The starting design was a nanobody (VHH) modelled against the protein component of ribonuclease P from an Acidimicrobiaceae bacterium, where it lay across several loops and the adjoining helices. All the structures and binding outcomes described here came from computation, and none was measured.

Target sequence: MGRVSGRERHSALLKYGNRAQNGPISVVFLADGSEVPCVAFSITRKVGSAVVRNKIRRQLREEFRRLHLLDPQNIPPGSYLIRIKPEPWKTKNPQKTLEKALKNLEKL

Starting nanobody: QLQLVESGGGLVQAGGSLRLSCTASGSASYMGWFRQGPGKEREFVAYINVSSGRTYYADSVKGRFTISRDNAKNTLYLQMNSLKSEDTAVYYCAAVGRGSRGFSVWGKGTRVTVSS

Structure prediction before any mutation:
């Protein structure tokens, strides 16, 4: 698993990416020539303190890595942006929330 | 070991069509096409999820190229229509092999030249 970098790659992801959502988590995906899944996070300050946001980011990054290792066929190569709704975070199971958002992406 | 062999490259006039083939010797999670034009970096063209059949395309080829696969022959195809001079490149078949986390298996390539 890699990380999304570069302003042009981020812009293309937002402009052309396929989008899916589950609760407070949305995912944008673009098959952009990345040879592995690459992920970035967008978590606004309205979600919580920097400590809270960093904890969420770590939890979701580790879950994305876990899902990719467990079943690479369900996580296509390309760039992903994982966005959190700008509201206080109340989800008890962020891992399952992300997994469902990613599965909703495949239905597109 | 998974091996990929491309064929079908050649010389074609702009506006024409060409079909590339890639035969695989084993299992893959994803199979796809990349290309490298003269003096350029390798770029993504299209790939397919082998299990679901879902396809993904670079913007530059959407509507003109179609990726498909014949499960019985373990063969990947790229149908290229409305070809442009910009499509001139060596086309590589690539795969995400079993246990691999990305495109790690590559063919030797087949050359496509689009003339005016």

Numbering runs sequentially along each chain, not by an antibody scheme. The binder's Ser29 and Tyr30 hydrogen-bonded to target Gln73, while its Tyr30, Tyr47, Tyr56 and Phe103 gathered around the target's Pro76–Pro77 loop. Binder Phe44 covered target Ala31 to Gly33, and binder Arg42, Phe103 and Trp106 met Glu35 further along that loop. Binder Arg101 reached the target helix carrying His68, and Arg54 reached the target's C-terminus.

## Step 1: positions 29 and 56

Swapping binder Ser29 to Pro and Tyr56 to Ser was predicted to impair binding. Ser29 had made a backbone hydrogen bond to target Gln73, and Tyr56 had rested against target Phe29, Ala31 and Pro76. The variant could not be placed reliably, but proline may have distorted the backbone, and serine was probably too small to cover that nonpolar patch.

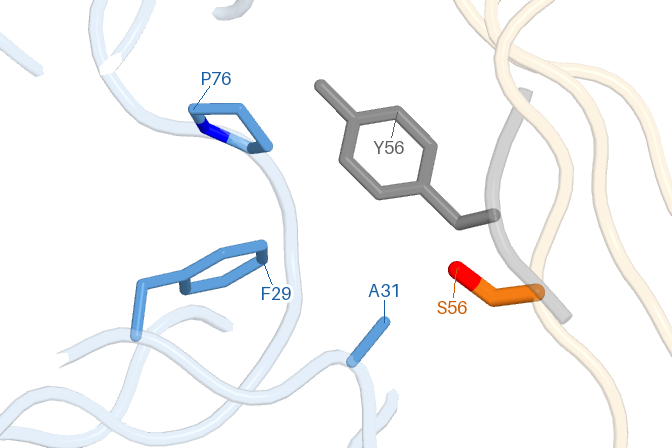
Binder Tyr56 to Ser beside target Phe29, Ala31 and Pro76, with the old side chain gray, the new one orange and target residues blue. The close-ups each come from a single predicted structure, whose polar contacts are dashed; some don't hold up in repeat predictions, and the text doesn't count them.

## Step 2: positions 50 and 101

Val50 to Tyr with Arg101 to Asn ranked worse than the start, which remained the incumbent. Val50 had only grazed target Gln73, whereas Arg101 had lain along target His68 and Leu69, its backbone hydrogen-bonded to His68. No dependable pose emerged; asparagine may have lacked the reach, or tyrosine the room.

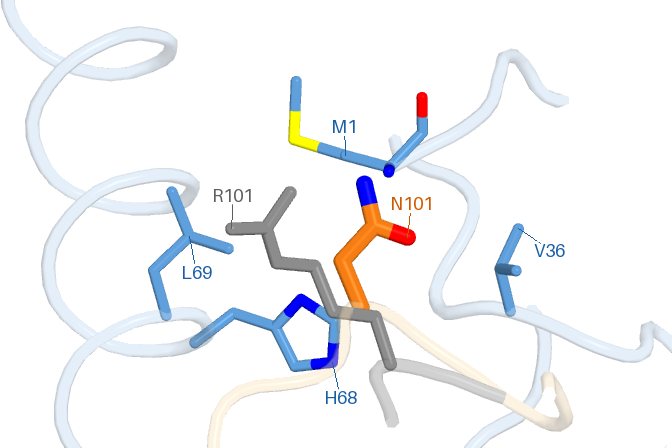
Binder Arg101 to Asn, with target Met1, Val36, His68 and Leu69.

## Step 3: positions 29 and 103

Ser29 to Tyr and Phe103 to Trp came out far ahead in the prediction, and both were carried forward. Tyr29 gave up the backbone hydrogen bond to target Gln73 but leaned on Pro72 as well as Gln73. Trp103 kept the main-chain hydrogen bond with target Glu35 and the packing against Glu35 and Pro77.

Elsewhere, binder Arg101 gained a hydrogen bond to the backbone of target Leu69. The binder's Arg42 lost its salt bridge to Glu35, Trp106 left that same residue, and Tyr47 came off target Pro76. The larger rings plausibly buried enough surface to outweigh those losses, though neither swap could be credited alone.

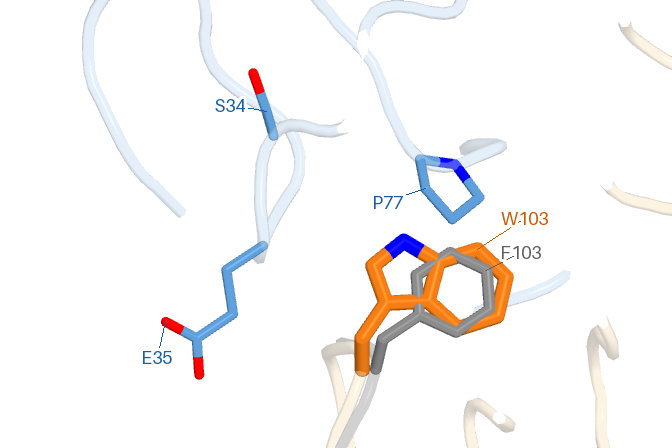
Binder Phe103 to Trp, with target Ser34, Glu35 and Pro77.

## Step 4: positions 49 and 51

Asn49 to Thr with Ser51 to Tyr ranked far worse than the new incumbent. Ser51 had hydrogen-bonded to target Gln73, which Asn49 only brushed. The new contacts were uncertain, but a tyrosine hydroxyl sits much farther from the backbone than a serine's and probably could not make the same bond.

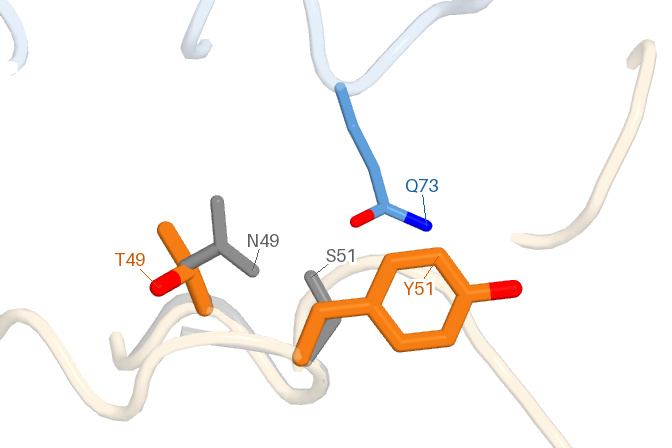
Binder Asn49 to Thr and Ser51 to Tyr near target Gln73, laid onto the incumbent's pose.

## Step 5: positions 98 and 101

Together, Arg98 to Pro and Arg101 to Phe were predicted to impair binding severely. Arg98 had scarcely reached target Gln73, while Arg101 had hydrogen-bonded to both His68 and Leu69. Phenylalanine has no side-chain donor, and proline could have bent the binder loop carrying both positions, though there was no trustworthy pose to check either idea.

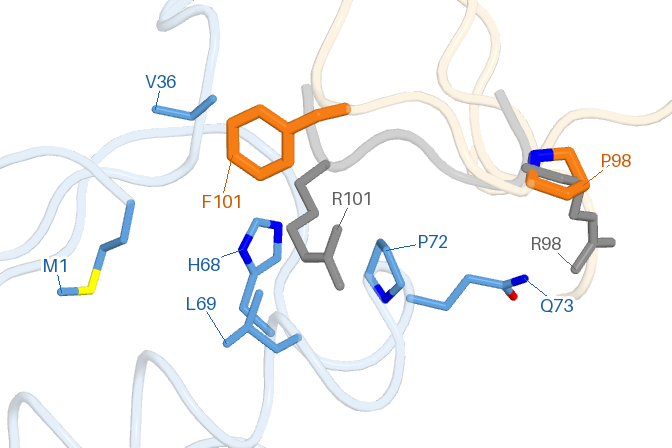
Binder Arg98 to Pro and Arg101 to Phe on the incumbent's pose, near target His68, Leu69, Pro72 and Gln73.

## Step 6: positions 51 and 101

Ser51 to Gly with Arg101 to Phe came out far behind in the prediction. The swaps removed the polar side chains facing target Gln73 and the Leu69 backbone, and the nanobody found no convincing placement. Losing hydrogen bonds at either site could have been responsible.

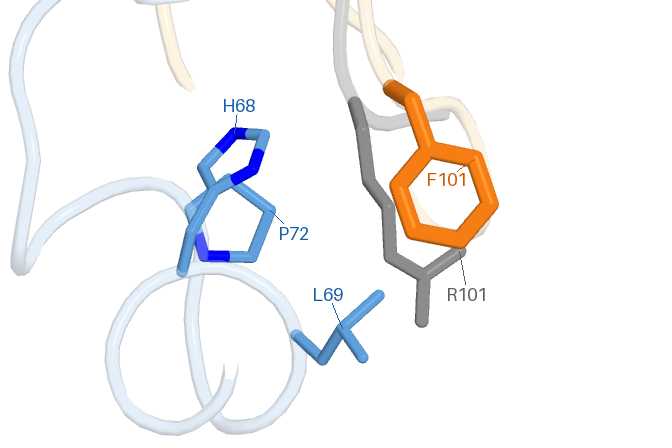
Binder Arg101 to Phe, overlaid on the incumbent's pose beside target His68, Leu69 and Pro72.

## Step 7: positions 54 and 103

The variant carrying Arg54 to Phe and Trp103 to His ranked far worse. Arg54 had hydrogen-bonded to the backbone of target Leu105 and Glu106 and touched Leu108. Exposed carbonyls at a helix end suit arginine, and a phenyl ring cannot satisfy them. Histidine may also have covered target Glu35 and Pro77 less fully, although the variant's position was unresolved.

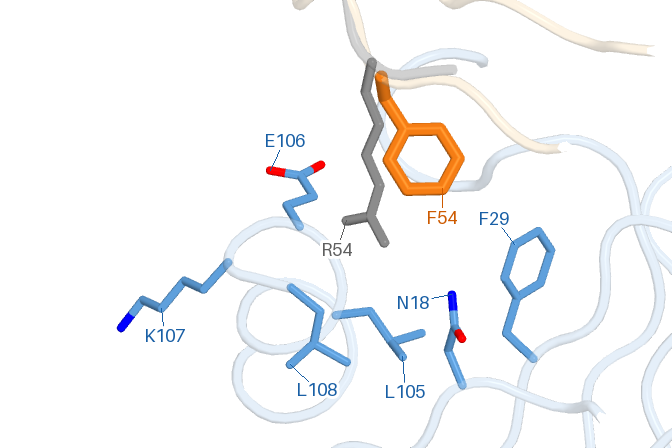
Binder Arg54 to Phe on the incumbent's pose, with target Asn18, Phe29 and Leu105 to Leu108.

## Step 8: positions 51 and 56

Changing Ser51 to Asn and Tyr56 to Ile was predicted to impair binding greatly. With no reliable pose, the cause could only be inferred. Asparagine, though polar, may have been too long to reproduce serine's bond to target Gln73, and branched isoleucine may have fitted target Phe29, Ala31 and Pro76 less well than a flat ring.

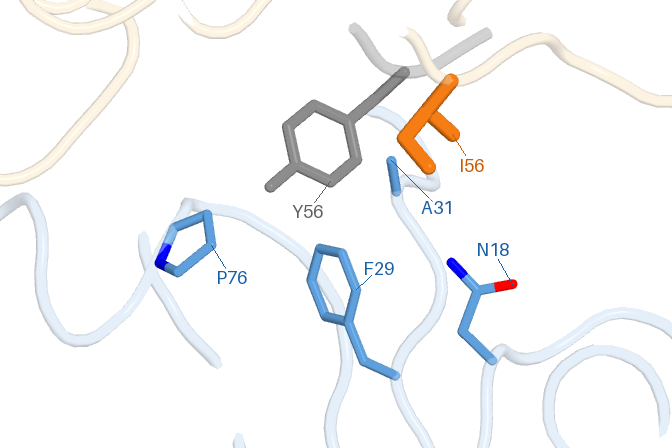
Binder Tyr56 to Ile, with target Asn18, Phe29, Ala31 and Pro76.

## Step 9: positions 29 and 49

Tyr29 to Thr with Asn49 to Ile fell far behind the incumbent in the prediction. Threonine probably could not span target Pro72 and Gln73 as the ring had, while isoleucine would have put a greasy group near the Gln73 amide. The modelled complex was too uncertain to show either effect.

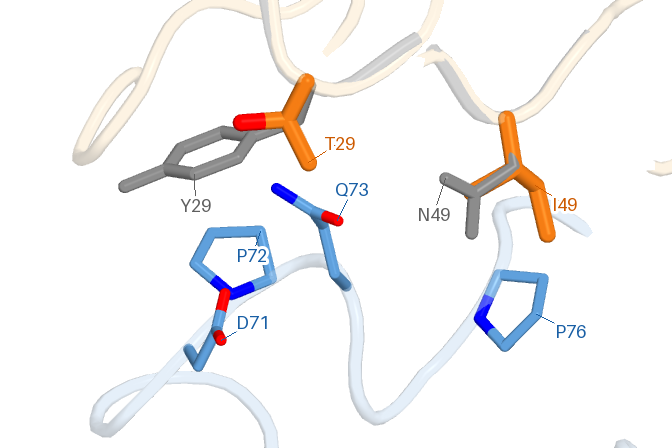
Binder Tyr29 to Thr and Asn49 to Ile on the incumbent's pose, with target Asp71, Pro72, Gln73 and Pro76.

## Step 10: positions 98 and 101

With Arg98 to Tyr and Arg101 to Lys, the design ranked far worse. It had no credible pose. Since Arg98 had hardly met the target, suspicion fell on position 101, where lysine kept the charge but lacked arginine's flat, hydrogen-bonding guanidinium group. Charge alone may not have sufficed beside target His68 and Leu69.

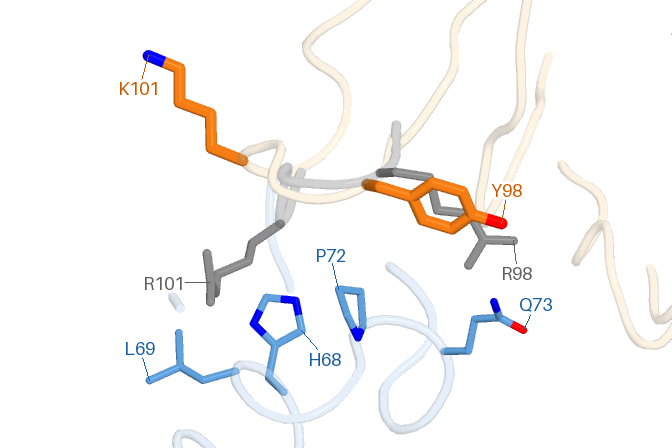
Binder Arg98 to Tyr and Arg101 to Lys on the incumbent's pose, with target His68, Leu69, Pro72 and Gln73.

## Step 11: positions 54 and 101

Arg54 to Tyr plus Arg101 to Leu was predicted to impair binding sharply. Both arginines had hydrogen-bonded to target backbone, the former at Leu105 and Glu106 and the latter at Leu69. Replacing those donors may have loosened both sides of the site, though the variant's own contacts could not be read.

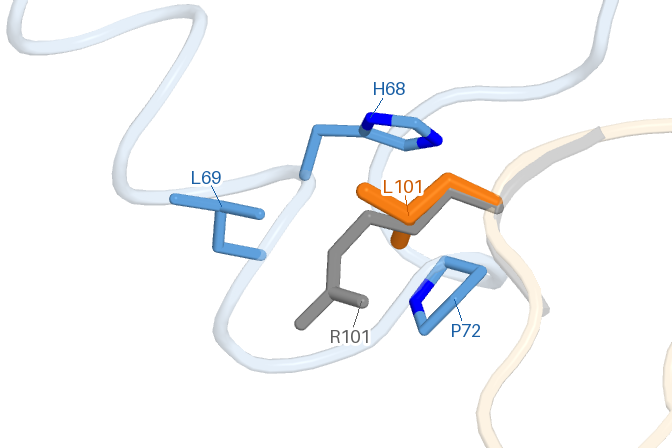
Binder Arg101 to Leu, laid onto the incumbent's pose near target His68, Leu69 and Pro72.

## Step 12: positions 101 and 103

The prediction put Arg101 to Phe with Trp103 to Phe far behind. Phe103 had reached target Glu35 and Pro77 in the starting design, so the absence of a settled pose pointed more toward losing arginine at target His68 and Leu69. The smaller ring at 103 could still have contributed.

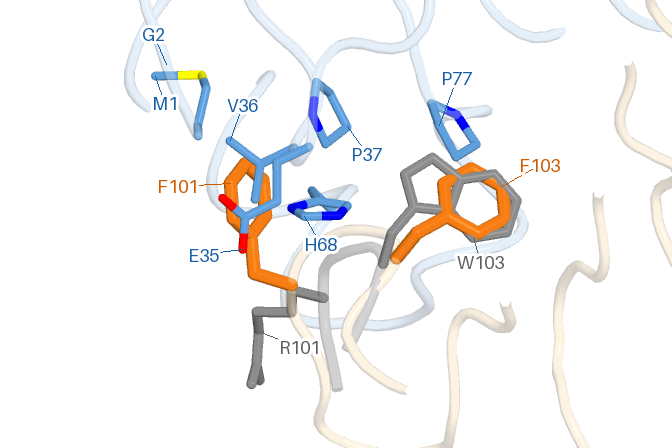
Binder Arg101 to Phe and Trp103 to Phe on the incumbent's pose, near target Glu35, Val36, His68 and Pro77.

## Step 13: positions 47 and 101

Tyr47 to Ile and Arg101 to Asn ranked far worse. Tyr47 had sat against target Ala31 and Pro77 and hydrogen-bonded to the Pro77 backbone. Isoleucine offered neither ring nor hydroxyl, and asparagine was probably too short to replace arginine along His68 and Leu69. Where this variant sat remained unclear.

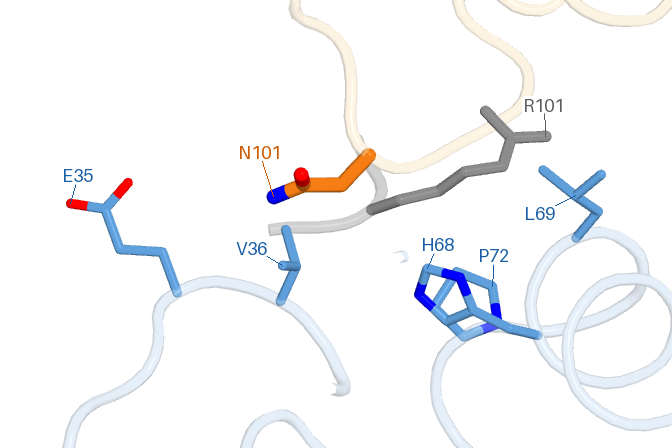
Binder Arg101 to Asn, with target Glu35, Val36, His68, Leu69 and Pro72.

## Step 14: positions 49 and 101

Pairing Asn49 to Leu with Arg101 to Tyr left the design far behind in the prediction. Leucine removed a polar group near target Gln73, and a rigid tyrosine may have been unable to aim its hydroxyl at the Leu69 backbone. No firm placement was available to confirm that reading.

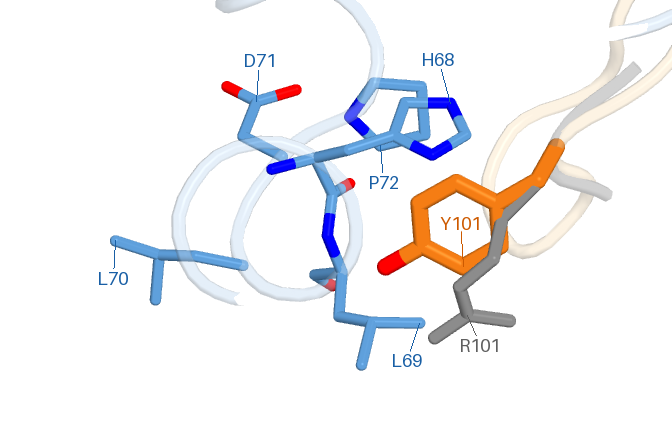
Binder Arg101 to Tyr on the incumbent's pose, beside target His68 through Pro72.

## Step 15: positions 29 and 101

Tyr29 to Ser with Arg101 to Phe was predicted to impair binding heavily. The first swap took away the ring lying on target Pro72 and Gln73, and the second removed the likely donor to the Leu69 backbone. The resulting pose was doubtful, and either loss might have mattered.

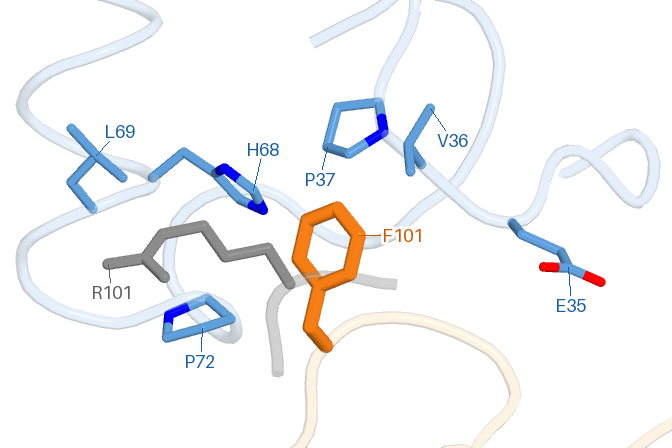
Binder Arg101 to Phe, with target Glu35 to Pro37, His68, Leu69 and Pro72.

## Step 16: positions 30 and 98

Tyr30 to Phe with Arg98 to Tyr ranked better and became the incumbent. Tyr30 had hydrogen-bonded to the backbone of target Pro72 and Gln73. Phe30 lost those bonds but stayed against Gln73, Pro76 and Pro77 and added packing with Pro72, suggesting that this proline-rich surface suited a plain ring. Tyr98 made no persistent target contact, and binder Tyr47 eased off target Ala31. The contacts did not fully explain the gain or show which swap supplied it.

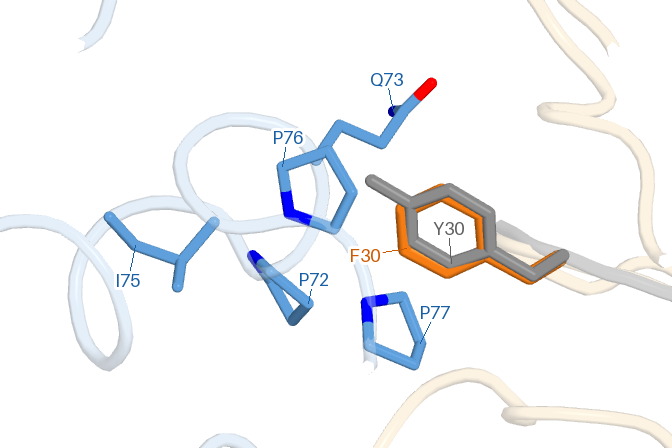
Binder Tyr30 to Phe, with target Pro72, Gln73, Ile75, Pro76 and Pro77.

## The resulting design and its target

The best design overall carried Ser29 to Tyr, Tyr30 to Phe, Arg98 to Tyr and Phe103 to Trp. It ranked far better than the start, and its interface was predicted with moderate confidence.

Final nanobody: QLQLVESGGGLVQAGGSLRLSCTASGSAYFMGWFRQGPGKEREFVAYINVSSGRTYYADSVKGRFTISRDNAKNTLYLQMNSLKSEDTAVYYCAAVGYGSRGWSVWGKGTRVTVSS

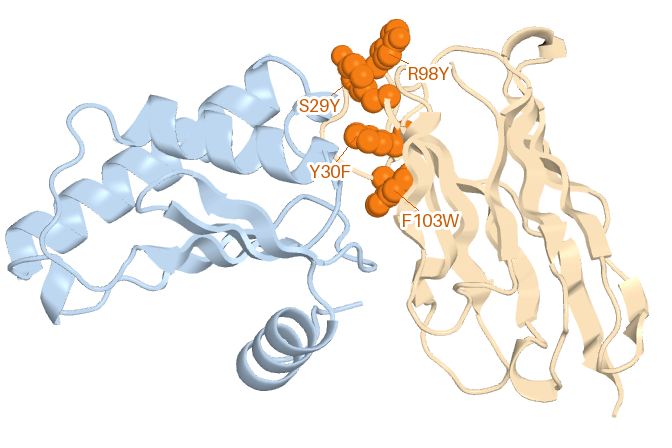
The whole final complex, with the target pale blue, the binder pale orange and side chains differing from the start as orange spheres.

Because every step paired two swaps, preferences at single positions remained inferences. The predictions favored aromatic binder residues over the target's prolines: Tyr29 and Phe30 around Pro72 and Gln73, Tyr47 on Pro76 and Pro77, Tyr56 across Phe29, Ala31 and Pro76, and Trp103 against Pro77 with its backbone bonded to Glu35. Neither the salt bridge to Glu35 nor the hydroxyl at binder position 30 was needed to rank well.

Around those rings, they favored keeping the binder's polar residues: Asn49 and small Ser51 at target Gln73, Arg54 at the target's C-terminal backbone, and Arg101 along target His68 and Leu69. Every variant replacing Arg101 fell behind, even with lysine, whose partner swap, Arg98 to Tyr, was tolerated in the final design. The predictions argued against shrinking the aromatic residues to nonaromatic ones, disturbing the polar pair at Gln73, or trading away either arginine that bonded to the target's backbone.